# Fitting a helical minibinder to a DUF3081 family protein

A phenylalanine on a loop of the target, a DUF3081 family protein, is the landmark of this site, with four side chains of the starting minibinder gathered around it. Nothing here rests on a binding measurement; the structures and the effects of substitutions are all predicted.

Target sequence: MSLSQLNHDPKLDVMKALRVFNHVMDHGDKEGDVRHFMGLSASTDFDGYTMYLNSHHAKLTVFFHNKYQLEFAKAEELDEFYTLLDRVAEVM

Starting binder: SMRDIYRALIREEAQRKGLDLSPGEIEEVVNILAALGASTEQNMLLVVFIRVRKIEERHEAAAANQ

Folding the sequences together gives this model.
Amino acid sequence: MSLSQLNHDPKLDVMKALRVFNHVMDHGDKEGDVRHFMGLSASTDFDGYTMYLNSHHAKLTVFFHNKYQLEFAKAEELDEFYTLLDRVAEVM
Amino acid sequence: SMRDIYRALIREEAQRKGLDLSPGEIEEVVNILAALGASTEQNMLLVVFIRVRKIEERHEAAAANQ
Repeated sequence: MSLSQLNHDPKLDVMKALRVFNHVMDHGDKEGDVRHFMGLSASTDFDGYTMYLNSHHAKLTVFFHNKYQLEFAKAEELDEFYTLLDRVAEVM
Repeated sequence: SMRDIYRALIREEAQRKGLDLSPGEIEEVVNILAALGASTEQNMLLVVFIRVRKIEERHEAAAANQ
């Protein structure tokens, strides 16, 4: 089974993802440089202005210059990631 | 102006966190946003979230040393 990558998905609300990232960084359980909250893990590359937001099976990377990358093995894993974003957004 | 937009976003984020930023700290982030040419909401929020958090960490480190 191959790993899939997308750099555009109309189902992704990037602004919601950024706000969820910020919430996870604020309220998540710290483990080194990573924060964990409600099934999501958040971290950042300070020097590159890059944010990382992951579930167990999918990874979102947001880059400066209005770009992002999604990594996942199958569509169900990406849909799970979007569900987790929505769950965190509901408690913000 | 773009700088006024930057200040509004920075103040909004600081207020959300309950963080008291000095005028100098606000201008620090404004100058970074301007130097990067941040003009889309995505780019502006990415920078604001990272940089305001860094200032918050400086405040926390300073408080721990007192």

That phenylalanine is target F64, followed on its loop by H65 and N66. A second target loop carries D45, D47, G48 and Y49, and a helix presents V14, M15, L18, R19, N22, M25 and D26. The 66-residue binder lays its third helix across this surface. Its second helix adds L36 against target Y49 and F64, while R16 and K17 of its first helix form salt bridges with target D26. Each trial makes one substitution in the baseline, the best binder so far.

## Trial 1: L46I

The predicted verdict on L46I is neutral for binding. In the binder's third helix, L46 lies against target Y49, M51 and F64. Isoleucine keeps the first two and trades F64 for target L18. This hydrophobic patch seems to accept either isomer, and the baseline keeps leucine.

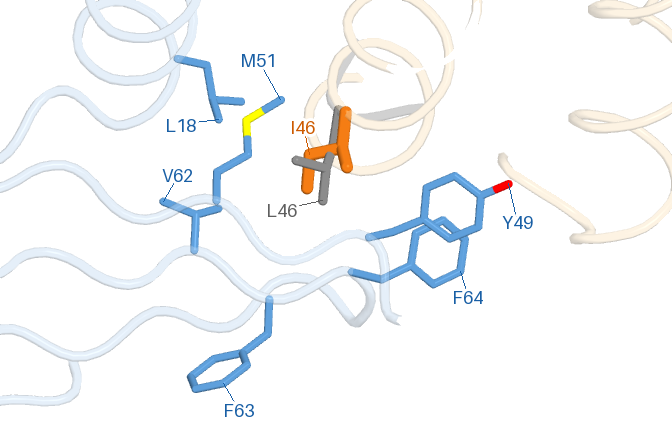
L46I, with the old side chain gray, the new one orange, and target L18, Y49, M51 and F64 among the residues in blue. Dashes in these pictures mark polar contacts in a single prediction; the description keeps to bonds found in a majority of the models.

## Trial 2: R51F

With R51F, the binder is expected to hold the target about as tightly as the baseline does. R51, further along the third helix, touches and hydrogen-bonds to target Y49. Phenylalanine gives up the bond but rests against target G48 and Y49, perhaps an even exchange. Arginine stays.

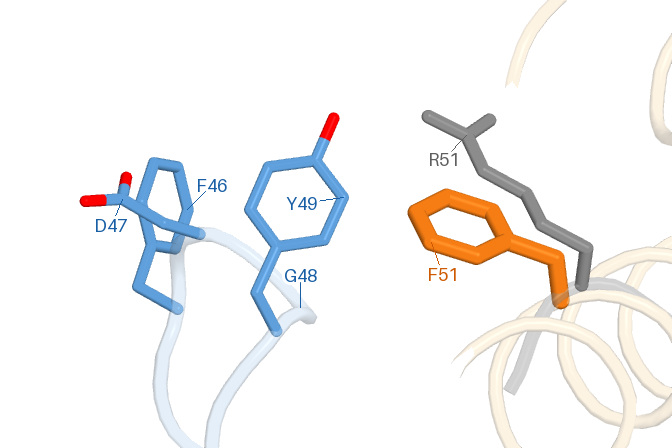
R51F beside target F46, D47, G48 and Y49.

## Trial 3: K54Y

Predicted binding improves after K54Y. The lysine, in the third helix, has no steady partner, whereas tyrosine lies against target G48 and hydrogen-bonds to the backbone of target D45. Glycine leaves a loop's main chain accessible, which probably suits a flat ring tipped with a hydroxyl. K54Y enters the baseline.

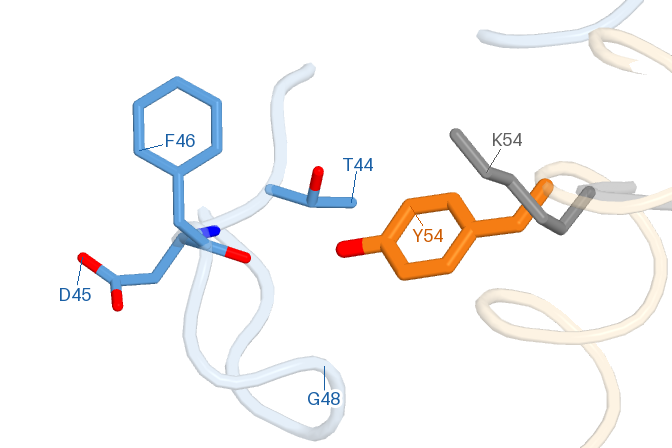
K54Y with target T44, D45, F46 and G48.

## Trial 4: L36P

L36P is a large loss for predicted binding. From the second helix, leucine reaches both target Y49 and F64; proline makes no lasting contact. Proline also lacks the amide hydrogen a helix uses, so local distortion may compound the lost packing. Leucine is retained.

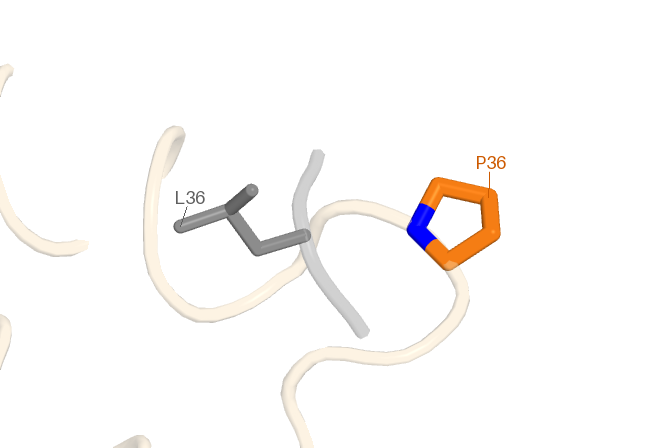
L36P, with the old binder laid onto the new pose and no target residues drawn.

## Trial 5: A38F

A38F is computed to be strongly destabilizing for binding. In the baseline, A38 sits in the loop before the third helix and touches target F64. Phenylalanine loses that contact, and the distant binder residues R51 and Y54 lose their hold on the target's G48 loop. This suggests that the ring does not fit and displaces the binder. Alanine stays.

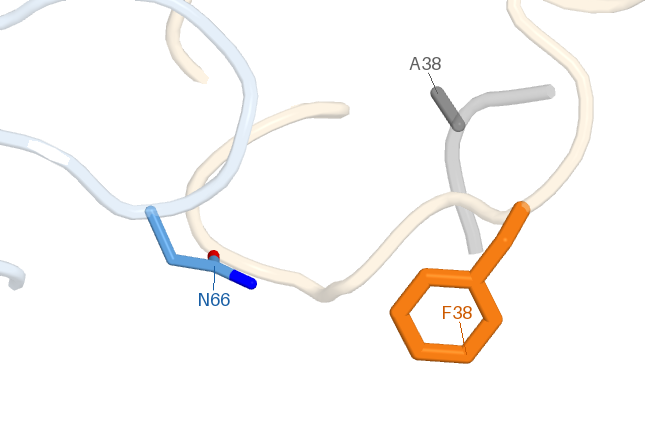
A38F near target N66, with the old binder laid onto the new pose.

## Trial 6: N43L

With N43L, the binder is predicted to hold the target far more loosely. N43, early in the third helix, rests on target F64 and hydrogen-bonds to the backbone of target H65 and N66. Leucine preserves only the packing, probably leaving those main-chain groups covered but without partners. The substitution is dropped.

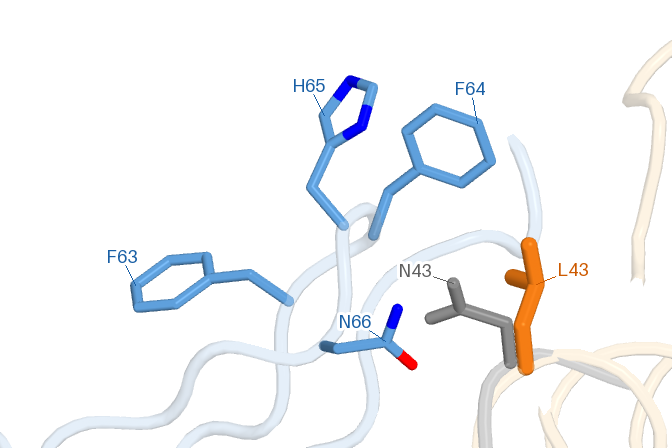
N43L against target F63, F64, H65 and N66.

## Trial 7: A38L

Modelled binding deteriorates sharply after A38L. Leucine only grazes target F64, where alanine sits in contact, and binder T40 and Q42 lose their packing against target N66. With two larger side chains faring badly, limited room is the likely explanation. The baseline is unchanged.

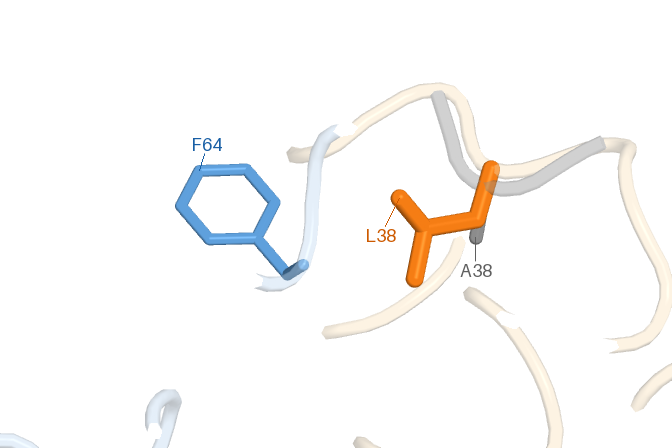
A38L beside target F64.

## Trial 8: N43D

N43D is a predicted gain for binding. Aspartate keeps asparagine's hydrogen bonds to the backbone of target H65 and N66, and now lies against H65 as well as F64. A carboxylate is a strong acceptor for backbone amides, which could explain why aspartate surpasses asparagine while leucine falls far short. N43D is carried forward with K54Y.

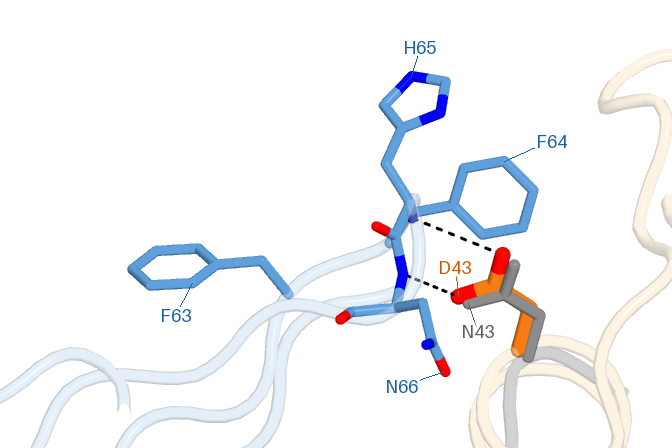
N43D with target F63, F64, H65 and N66.

## Trial 9: R51N

R51N comes out neutral for predicted binding. In the present baseline, R51 hydrogen-bonds to the backbone of target G48, and asparagine does the same. Neither arginine's length nor its charge appears essential, but the baseline keeps it.

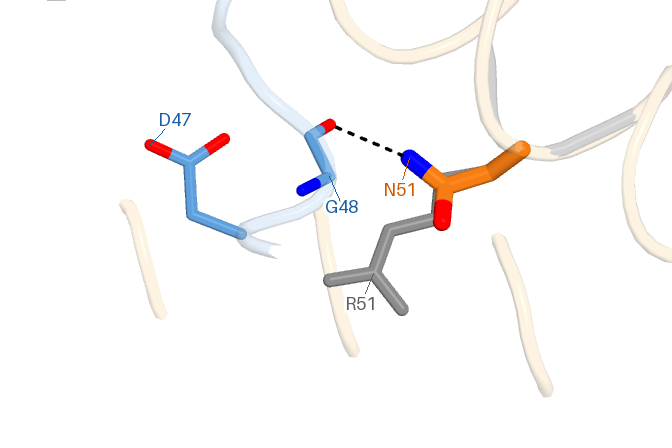
R51N beside target D47 and G48.

## Trial 10: I50Y

The I50Y binder is expected to bind much like the baseline. From the middle of the third helix, I50 touches target T44, G48, Y49 and T50, while tyrosine keeps only G48. New contacts elsewhere, including binder V47 against target Y49, may compensate. Isoleucine stays.

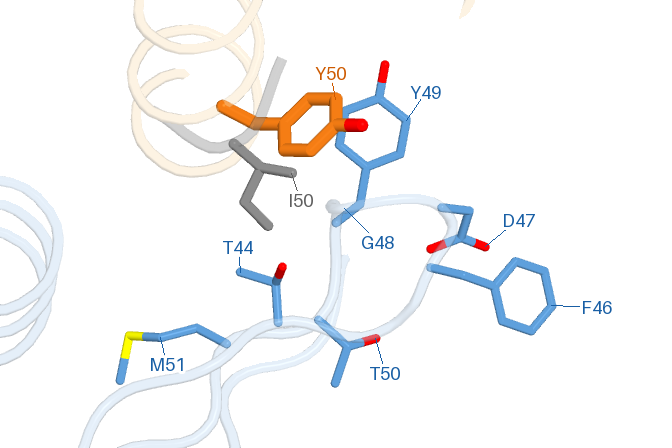
I50Y with target T44, G48, Y49, T50 and their neighbours.

## Trial 11: R51E

Computed binding deteriorates severely after R51E. The complex cannot be placed with confidence, so there are no new contacts to compare with arginine's bond to target G48. Repulsion from target D45 and D47 is plausible, since uncharged phenylalanine and asparagine are both tolerated here. Glutamate is not kept.

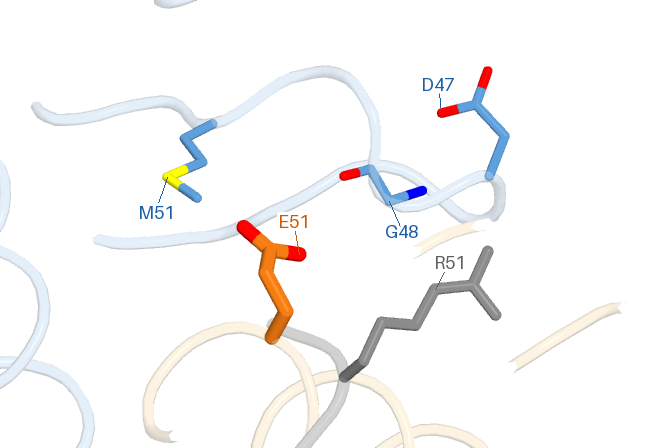
R51E with target D47, G48 and M51.

## Trial 12: R53M

R53M is binding-neutral in the prediction. R53, in the third helix, hydrogen-bonds to the side chain and backbone of target N22, touches target M25 and forms a salt bridge with target D26. Methionine retains only the M25 contact. The polar links apparently bring little net benefit, perhaps because water serves those groups equally well. The baseline stands.

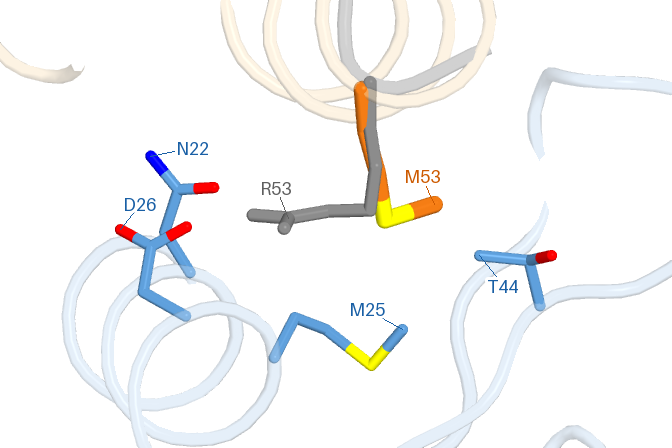
R53M among target N22, M25, D26 and T44.

## Trial 13: R53G

The predicted verdict on R53G is stabilizing for binding. Glycine gives up all of arginine's contacts with target N22, M25 and D26. Elsewhere, binder F49 gains target R19, and binder Q42 trades target V62 and K67 for M15. These contacts do not really explain the gain, especially as glycine usually weakens a helix. Since methionine is neutral, removing bulk may let the helix settle better. R53G joins the baseline.

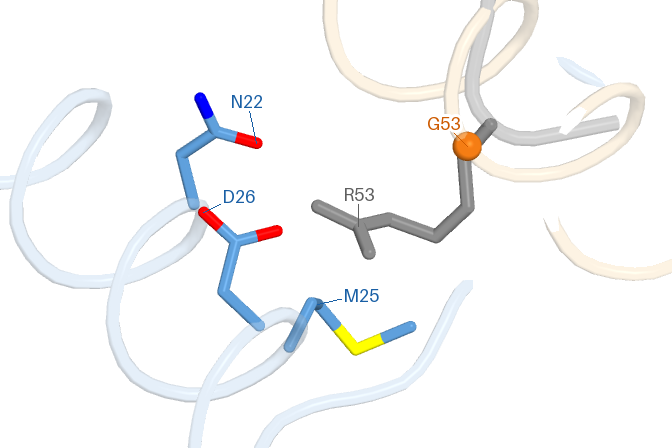
R53G opposite target N22, M25 and D26.

## Trial 14: E41R

With E41R, modelled binding is about as tight as in the baseline. E41, at the start of the third helix, lies against target M15 and pairs with target R19. Arginine keeps the packing and loses the salt bridge. Tolerance of a reversed charge suggests that this bridge matters little. Glutamate stays.

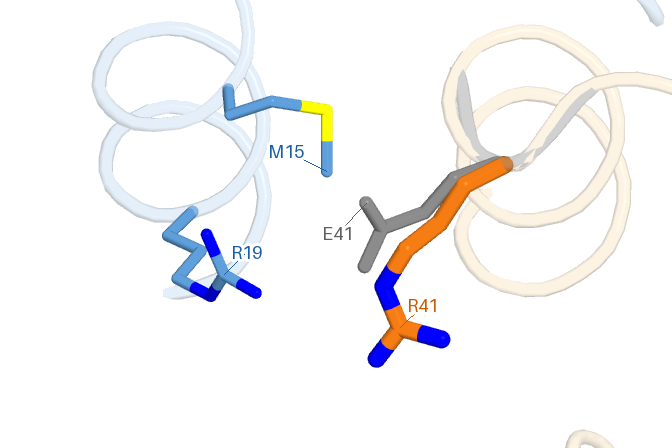
E41R beside target M15 and R19.

## Trial 15: Q42R

Predicted binding remains comparable after Q42R. In the first turn of the third helix, both side chains lie along target V14, M15 and N66, and arginine adds a hydrogen bond to the N66 backbone. The cost of ordering a longer side chain may cancel that addition. The substitution is not adopted.

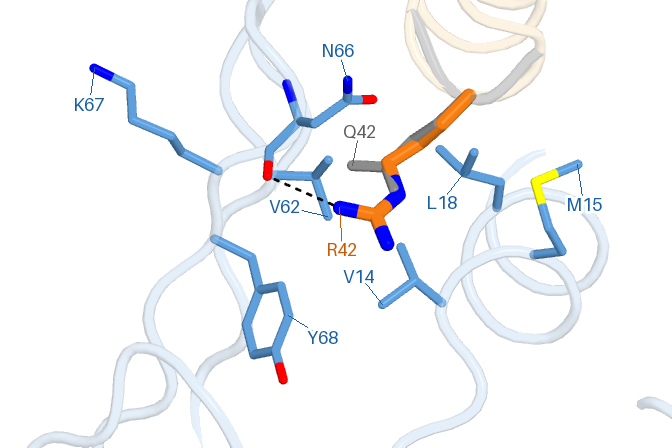
Q42R with target V14, M15, L18, N66 and nearby residues.

## Trial 16: E41Q

E41Q is computed to be binding-neutral. Like arginine, glutamine keeps the contact with target M15 without the salt bridge to target R19, again suggesting that the charge pair is dispensable. The baseline retains E41.

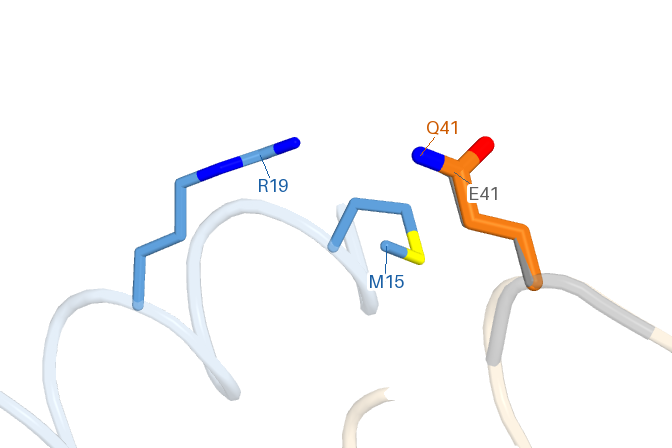
E41Q beside target M15 and R19.

## Trial 17: E56V

E56V is judged neutral for predicted binding. Late in the third helix, E56 puts a negative charge near target D26; valine removes it and makes no steady contact. Binder E60 gains a salt bridge with target R35, while binder R16 loses its bridge to target D26. These changes may be weak or may offset each other, and E56 stays.

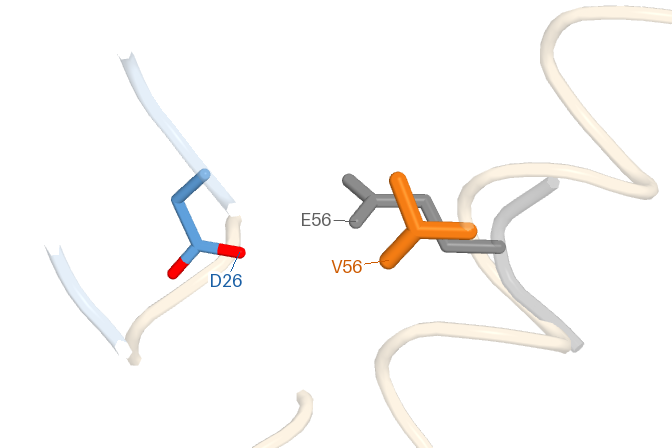
E56V near target D26.

## Trial 18: R51K

With R51K, the binder is expected to hold the target more loosely. Arginine now touches target G48 and hydrogen-bonds to the backbone of target D47 and G48. Lysine instead lies against target F46 and Y49, and binder I50 loses target F21 and G48. Positive charge alone evidently does not suffice. The lost bonds are at most a partial explanation, since phenylalanine manages without them in an earlier baseline; disturbed packing next door may contribute. Arginine is kept.

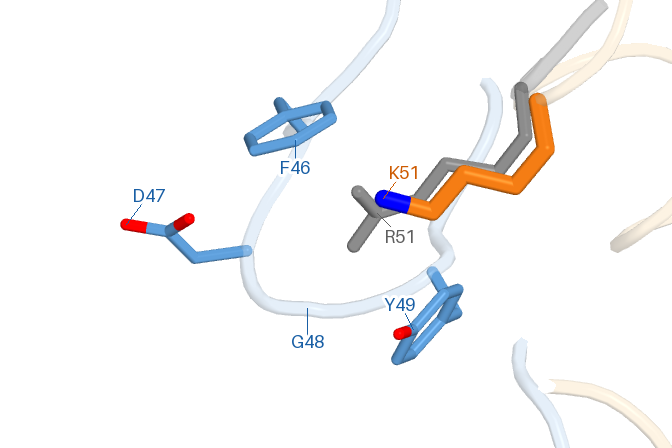
R51K with target F46, D47, G48 and Y49.

## Trial 19: Q42L

Modelled binding remains comparable after Q42L. Leucine keeps glutamine's contacts with target V14, M15 and N66 and adds target L18, while binder L46 loses target F63. Glutamine, arginine and leucine all offer an aliphatic stretch, which may be all this surface needs. Glutamine stays.

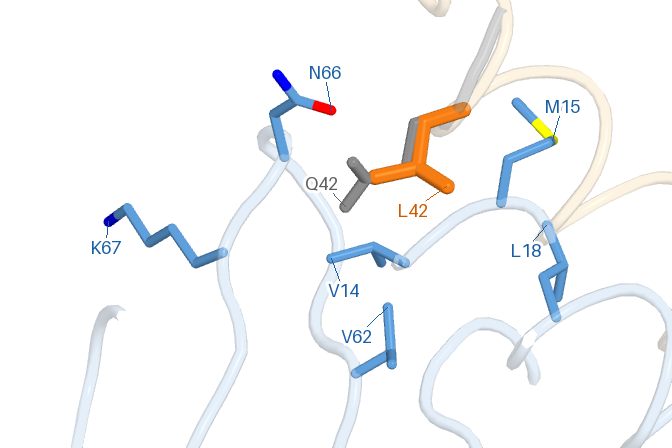
Q42L among target V14, M15, L18, V62, N66 and K67.

## The design with N43D, R53G and K54Y

The best design overall carries N43D, R53G and K54Y. It is predicted to bind far better than the starting binder, and its interface is modelled with confidence.

Final binder: SMRDIYRALIREEAQRKGLDLSPGEIEEVVNILAALGASTEQDMLLVVFIRVGYIEERHEAAAANQ

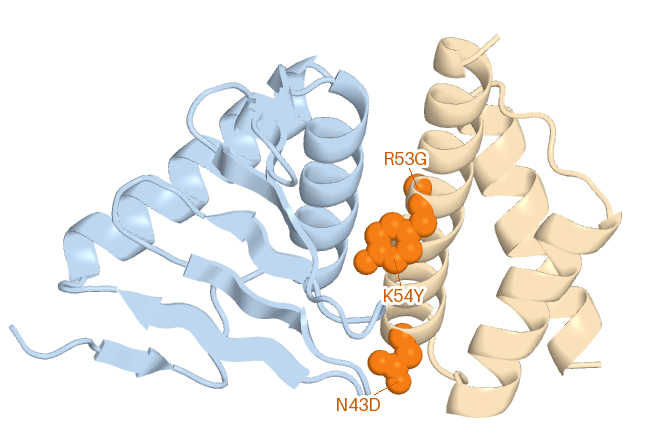
The whole final complex, with the target pale blue, the binder pale orange and the changes N43D, R53G and K54Y as orange spheres.

## What this target wants from a binder

The predictions favor a binder that engages the backbone of both target loops. At binder position 43 they prefer a short hydrogen-bond acceptor, aspartate best of those tried, facing target H65 and N66. At position 54 they prefer tyrosine, which covers target G48 and bonds to target T44 and the D45 backbone.

Around target F64, they favor leucine at binder position 36 and a small alanine at 38. Hydrophobic binder residues L45, L46, V47, F49 and I50 fill the middle of the interface, with some latitude at 46 and 50, the two that are varied. Binder position 51 accepts arginine, asparagine or phenylalanine, and 53 does best as glycine, for reasons the contacts leave open. Positions 41, 42 and 56 tolerate the replacements tried, and the salt bridges from binder positions 41 and 53 appear dispensable.

The changes to avoid, on these predictions, are proline at binder position 36, bulk at 38, a nonpolar leucine at 43, and glutamate or, less severely, lysine at 51.